The target is 8-oxo-dGTP diphosphatase from the Terrabacteria group: MINVVAAIIKNKEGKILIAQRNLKKAQGGLWEFPGGKVEYGETQEAAIVREIKEELNMDIKFDECFDEKIYKYPEKTIRLIAINCSMIGDTYEVREHEQIVWVTPDEFFNYKFAPADIYFVNKIVNNK

Our starting minibinder has 85 residues: NEFKEFYRLLDILVEYLEKMSKEEIRELAKRIKQWSKDELIDWIREVLKEQGVEVTDEEILDKLADQVIAIVEYLDEEYKNPDDY

The predicted pose of the binder on its target:
């Protein structure tokens, strides 16, 4: 089973960061909560802080686990762990994504999300 | 409360699609390219009905169709390159 963390990052205005996957990739153009794989011996907190620093050069604070979902694919099982985070400061640099935007849940409808993120989008929008 | 209903229904459809085999997704991707949007909407309505949900709002169905196209293309591409995650 592969553990993957995804960050639900809020800025001081309370808006949530979503990131557009790189257009060069096969699934390019779909939007996601940014994150990555948890490395061997790494905590979820260390992983999400490292991944967001690598991808966005952004400092974040781990707040709490929001939810998780297990996806059982034919060749692998993925545990996707969504984590509530707060942006520290106001600086970032988009390194791996096509772009990012800061949005409220009411604005999610304007974006097409990657399938794995839909569960969390639904939960945020439906206040679950 | 249109957006809440949309995402509830979309989550159901995503779970259905993610349980399909590689061959089933590939075949669906081919059929979607040949279908009119109305034919895709009919298919979506049938899938949701099988999951115990009846949808009468044609605007929601239209928007669901757009997302299903994107999701099926995503899943078909993922099965061609399975190590992307």
């Amino acid at each position: 089973m592969i553990n993957v963390v995804a960050a639900i990052i809020k800025n001081k205005e309370g808006k949530i960061l979503i990131a557009q996957r790189n257009l060069k990739k096969a699934q390019g153009g779909l939007w996601e909560f940014p994150g990555g794989k948890v490395e061997y011996g790494e905590t979820q907190e260390a992983a999400i802080v490292r991944e967001i620093k690598e991808e966005l050069n952004m400092d974040i604070k781990f707040d709490e686990c929001f939810d998780e979902k297990i996806y059982k694919y034919p060749e692998k099982t993925i545990r996707l762990i969504a984590i509530n985070c707060s942006m520290i400061g106001d600086t970032y640099e988009v390194r791996e994504h096509e772009q990012i935007v800061w949005v409220t849940p009411d604005e999610f409808f304007n974006y097409k999300f990657a399938p794995a993120d839909i569960y969390f989008v639904n939960k945020i929008v439906n206040n679950k | 409360n249109e957006f809440k209903e949309f995402y509830r229904l979309l989550d159901i459809l995503v779970e259905y699609l993610e349980k399909m085999s590689k061959e089933e997704i590939r075949e669906l991707a081919k059929r979607i390219k040949q279908w009119s949007k109305d034919e895709l909407i009919d298919w979506i309505r049938e899938v949701l009905k099988e999951q115990g949900v009846e949808v009468t709002d044609e605007e929601i169905l239209d928007k669901l169709a757009d997302q299903v196209i994107a999701i099926v293309e995503y899943l078909d591409e993922e099965y061609k390159n399975p190590d992307d995650y």

The site centres on the target's helical residues F108, F109, P115, I118, N122 and V125, with strand residues K69 and Y71 alongside. The binder meets it mainly through helices 1 and 4. Every structure and change in binding here is computed, not measured. Each trial mutates the best design so far, the working design.

## Trial 1: F6Y

We begin by adding a hydroxyl to F6, which rests on the target's F109 from helix 1. F6Y is a predicted loss for binding. Tyrosine still touches F109, so perhaps this greasy contact suits a less polar ring.

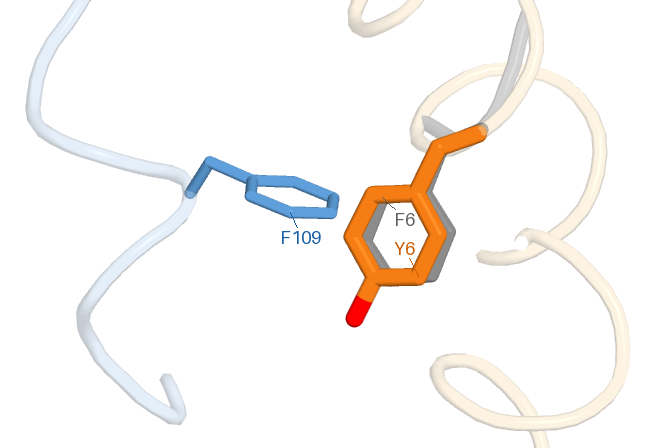
F6Y beside target F109, with the old side chain gray, the new one orange and target residues blue. In every panel, a dashed line is a polar contact in that particular model; the text follows the consensus of the predictions, so the two can differ.

## Trial 2: F3W+F6H+Q67M+Y74N

Binder F3 and F6 touch target F109; on helix 4, Q67 meets target K112, and Y74 covers target L30 and P115. Seemingly, this variant's predicted affinity is far below the working design's. The binder shifts, M67 has no lasting contact, and N74 loses target L30. Lost packing may matter, but we can't single out one mutation.

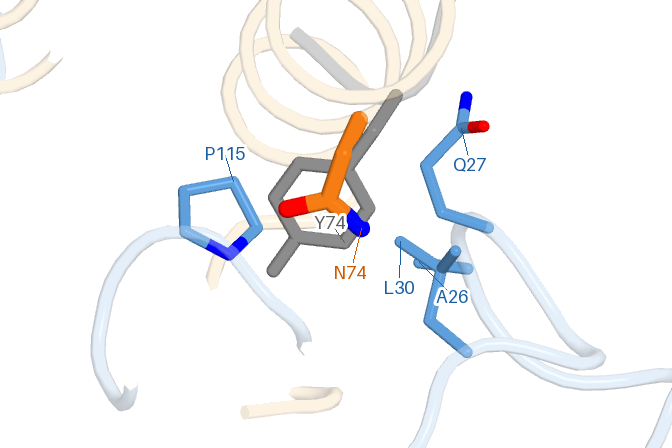
Y74N with target A26, Q27, L30 and P115.

## Trial 3: Y7S

Binder Y7 lies against target F108, V121, N122 and V125, and hydrogen-bonds to the backbone of F108 and F109. Prediction places Y7S far below the working design. No reliable binding arrangement emerges, probably because serine is too small to replace the ring.

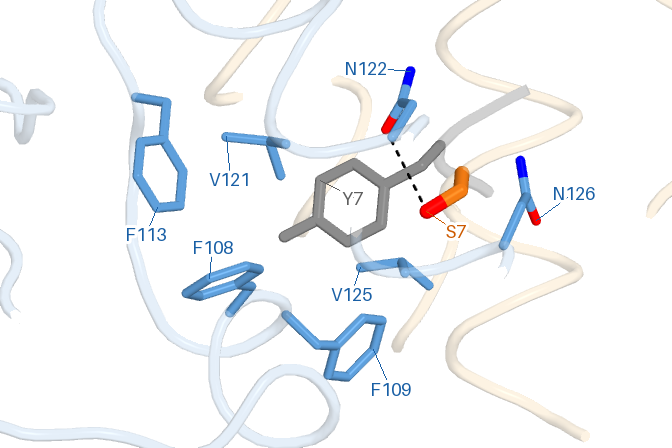
Y7S among target F108, F109, V121 and V125.

## Trial 4: Q67K

Binder Q67 leans on target K112. So here's the deal with Q67K: it is predicted to bind far worse. Its placement becomes uncertain, and repulsion between the two lysines is a plausible cause.

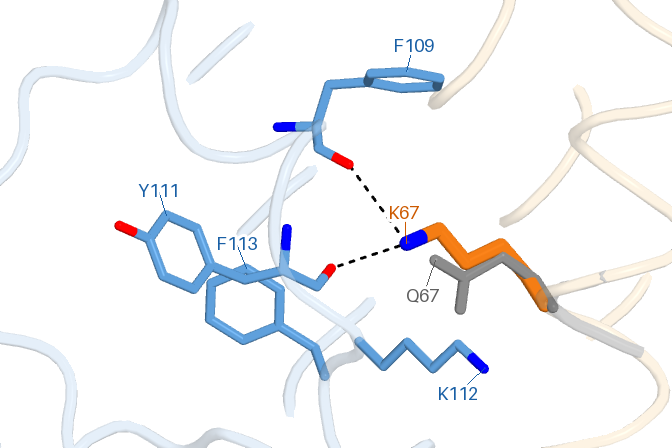
Q67K near target Y111, K112 and F113.

## Trial 5: F3M+E18K+E78P+Y85F

Binder F3 touches target F109, and E18 target Y71; binder E78 and Y85 have no steady partners. The combination is a large predicted loss. M3 spreads over more surface and F85 reaches target Y73, but the binder shifts, and its Y7, V14 and Y74 each lose a contact. Proline may distort helix 4, though its effect isn't isolated.

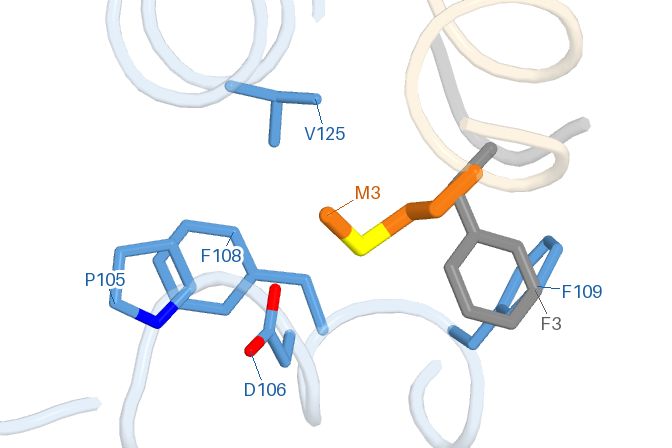
F3M with target P105, D106, F109 and V125.

## Trial 6: Y7F

Now we remove the hydroxyl through which Y7 bonds to the target backbone at F108 and F109. The variant's modelled affinity is higher, and it becomes the working design. The ring keeps its neighbours and adds packing against target F109 and F113, while binder E78 pairs with target K76. Perhaps those hydrogen bonds never repaid the cost of taking the hydroxyl out of water.

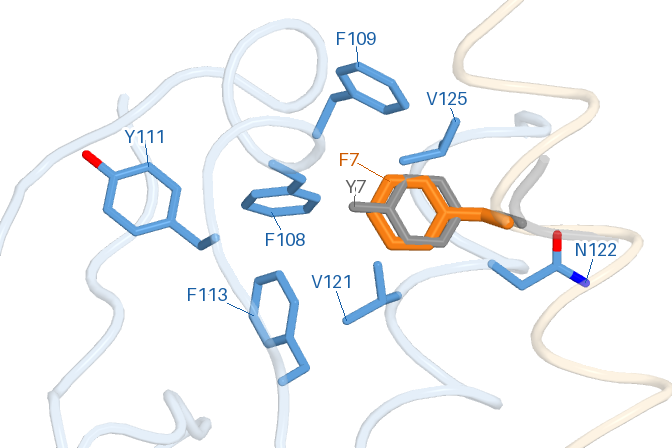
Y7F among target F108, F109, F113, V121 and V125.

## Trial 7: Q67H

We return to the glutamine beside target K112. Prediction ranks Q67H above the working design, so we keep it. Histidine touches the same lysine, so the contacts don't explain the gain; a mostly neutral ring may simply sit better there.

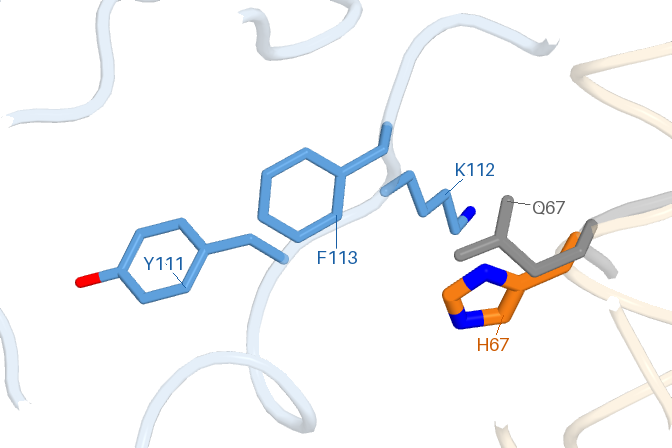
Q67H beside target Y111, K112 and F113.

## Trial 8: F3K+K4Q+E18H+Y85L

At this point, binder F3 touches target D106 and F109, K4 meets target V125 and N126, E18 target Y71, and the terminal Y85 target V4. Here's the deal with this variant: it is expected to bind better, and all four mutations carry forward.

K3 forms a salt bridge with target D106 while retaining F109. Q4 adds a hydrogen bond to the backbone of target V125. H18 nestles against target Y71, Y73 and P115, hydrogen-bonding to Y73, and L85 settles on target K76 and I78. Any of these could contribute.

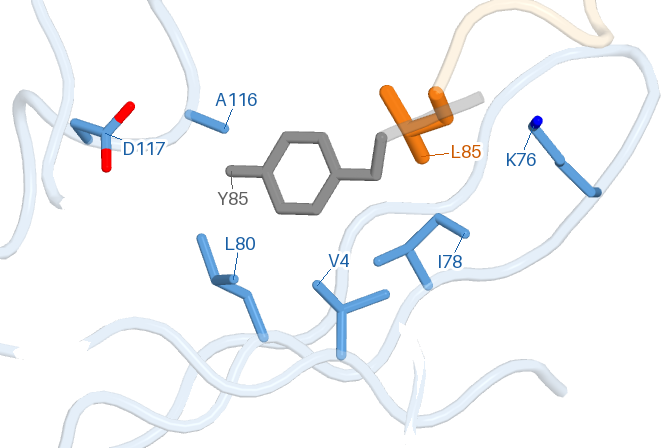
Y85L with target V4, K76 and I78.

## Trial 9: Q4W+F7Y+D11A+D83F

Binder Q4 and D11 hydrogen-bond to target V125 and N122 respectively, F7 occupies the hydrophobic patch, and loop residue D83 grazes target K76. Together these mutations are a large loss for predicted binding. Y7 regains its backbone bonds, but W4 and A11 make no hydrogen bonds, and K3 loses target D106. Restoring the hydroxyl probably accounts for some of the cost, given trial 6.

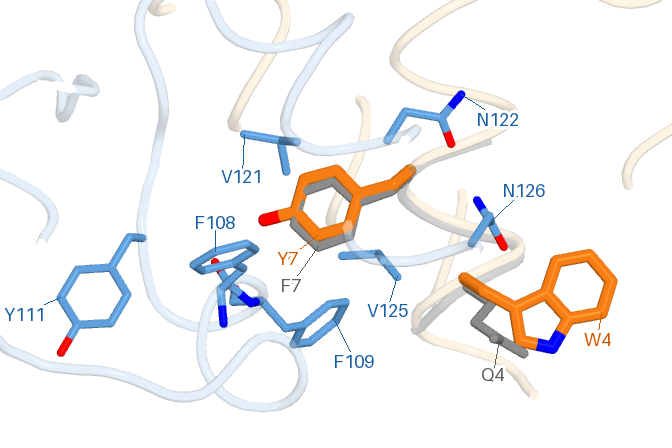
F7Y and Q4W with target F108, F109, V125 and N126.

## Trial 10: D66S+Y74L+L75D+E78L

All four sit on helix 4. Y74 spans target R21, Q27, L30, A114 and P115, and L75 also touches P115; binder D66 and E78 only brush the target. Computed affinity comes out lower than the working design's. The binder moves, L74 retains only target Q27 and L30, and D75 disengages. Although L78 reaches target P115, that apparently doesn't compensate.

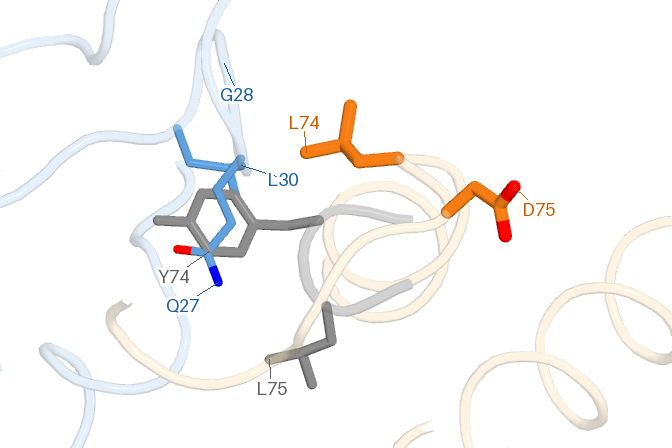
Y74L and L75D near target Q27, G28 and L30, with the old binder overlaid on the new pose.

## Trial 11: E73P

Binder E73, on helix 4, only skims target Q27. Prediction puts E73P below the working design. Proline makes no stable contact, and despite some new contacts elsewhere, the binder's K3 salt bridge and H18 hydrogen bond disappear. Proline lacks the backbone hydrogen a helix needs, so a distortion may spread across the interface.

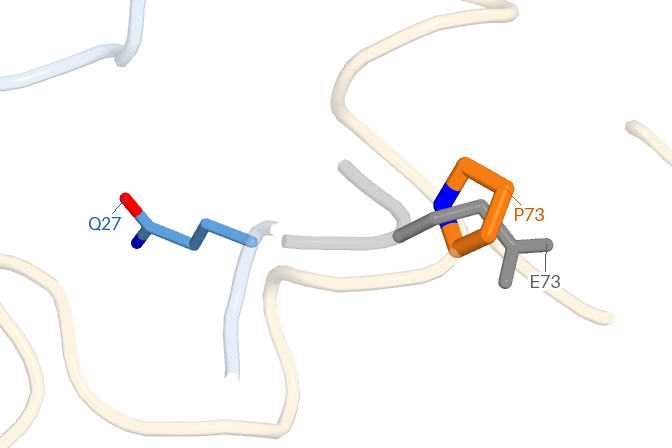
E73P near target Q27.

## Trial 12: E78V

Farther along that helix, E78 hardly reaches target R21. The deal with E78V is that it's predicted to bind about the same, so we leave it behind. Valine just grazes target A26, suggesting neither side chain contributes much.

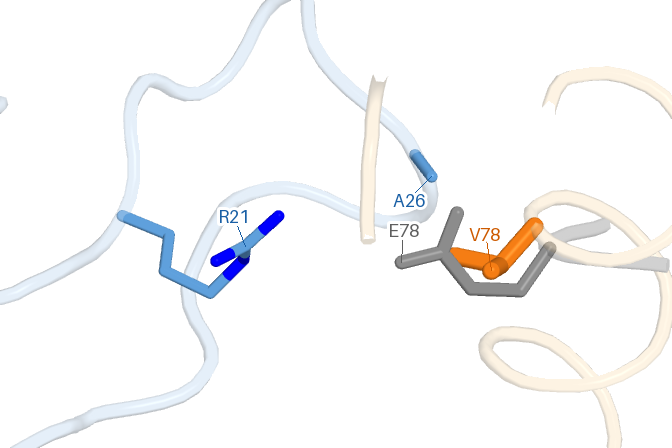
E78V with target R21 and A26.

## Trial 13: D11N

Back on helix 1, D11 hydrogen-bonds to target N122. D11N is binding-neutral in the prediction, and the aspartate stays. Asparagine touches N122 without that bond, so neither bond nor charge looks essential.

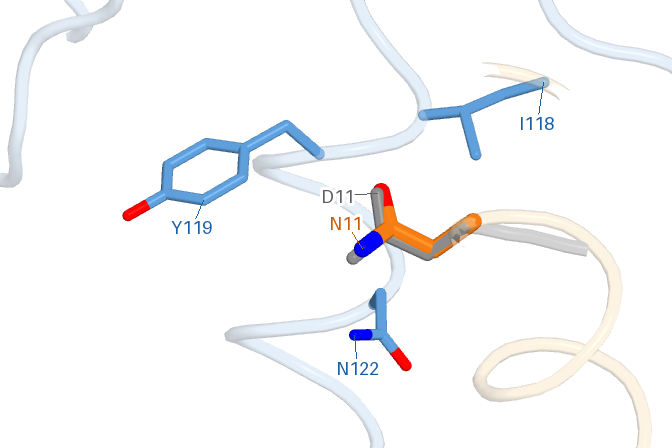
D11N beside target I118, Y119 and N122.

## Trial 14: K63I

K63, on helix 4, lies against target F109 and bonds to its backbone. Seemingly, the variant's modelled affinity is about unchanged, and we keep lysine. Isoleucine loses the bond but preserves the packing, which may be enough here.

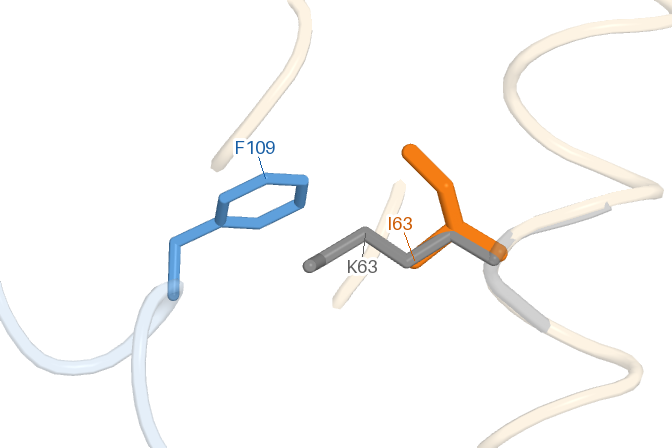
K63I beside target F109.

## Trial 15: D11W+V14F+K63T+D66E

Binder V14 sits against target P115 and I118, while D11, K63 and, faintly, D66 meet target N122, F109 and K112 respectively. Prediction places this set far below the working design. W11 reaches target K69, I118 and Y119, and F14 trades target I118 for Y71, but the binder's K3 salt bridge and H18 hydrogen bond vanish. The two bulky rings may crowd helix 1.

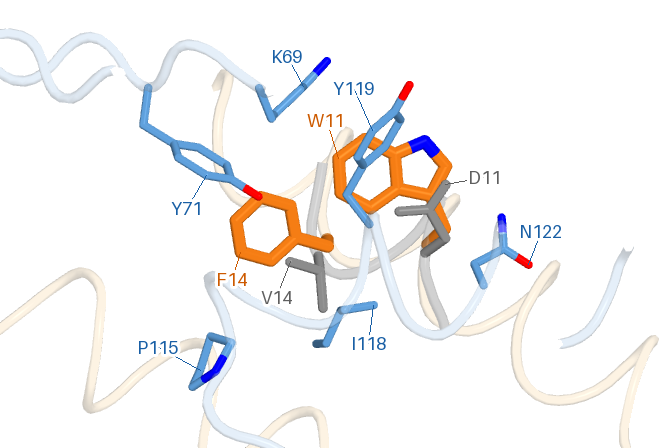
D11W and V14F with target K69, Y71, P115, I118 and Y119.

## Trial 16: I71S

I71, on helix 4, also touches target P115 and I118. So here's the deal: I71S is expected to bind about as well, and isn't adopted. Serine keeps only P115, suggesting this position's contact with I118 is dispensable.

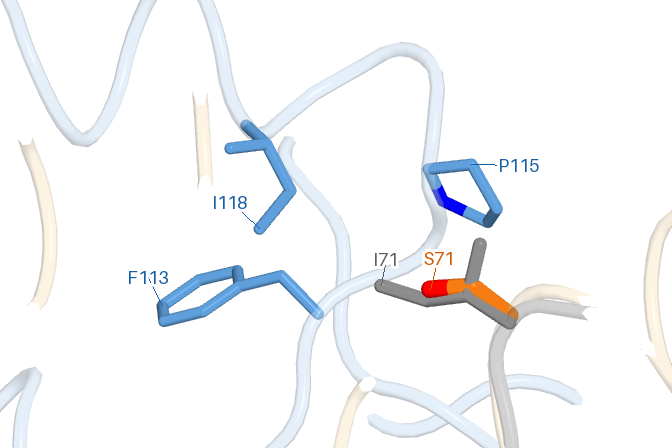
I71S with target F113, P115 and I118.

## Trial 17: E15D+K63P+A70E+L85F

Binder E15 pairs with target K69, K63 bonds to target F109, A70 skims the surface, and L85 rests on target K76 and I78. The combination is a predicted loss. D15 keeps its salt bridge, E70 stays marginal, and F85 touches target Y73 and I78. But P63 lacks the hydrogen bond, and K3 loses target D106. Another helix 4 proline is a suspect, though not isolated.

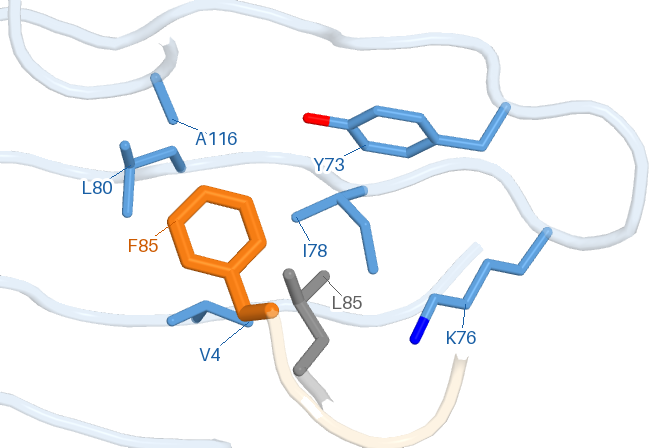
L85F with target Y73, K76 and I78.

## What this target wants

The best design comes from trial 8, carries F3K+K4Q+Y7F+E18H+Q67H+Y85L, and is predicted to bind far better than the start, with a confidently modelled interface: NEKQEFFRLLDILVEYLHKMSKEEIRELAKRIKQWSKDELIDWIREVLKEQGVEVTDEEILDKLADHVIAIVEYLDEEYKNPDDL

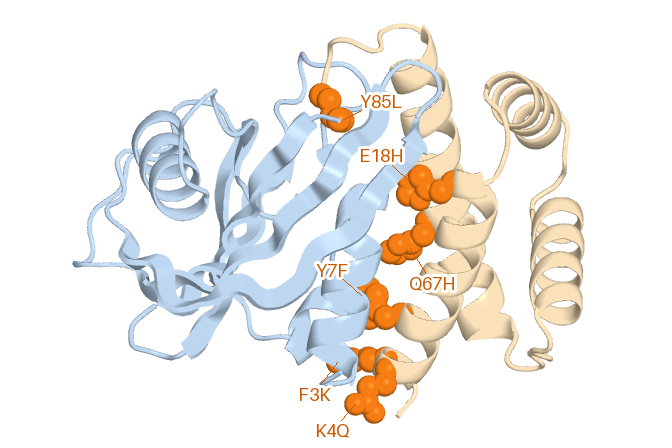
The final complex, with the target pale blue, the binder pale orange and mutated side chains as orange spheres.

The predictions favor phenylalanine at binder position 7, against target F108, F109, V121 and V125, phenylalanine over tyrosine at 6, and histidine at 67 beside target K112. Single mutations support each choice.

As a group, they also favor a positive charge at binder position 3, hydrogen-bonding side chains at 4 and 18, and leucine at 85. Combined trials suggest keeping the binder's compact V14, aromatic Y74 and hydrophobic L75 around target P115. Binder positions 11, 63, 71 and 78 each tolerate the one substitution tried alone.

They disfavor serine at 7, lysine at 67, proline in helix 4 and, less certainly, bulky rings at 11 and 14 together.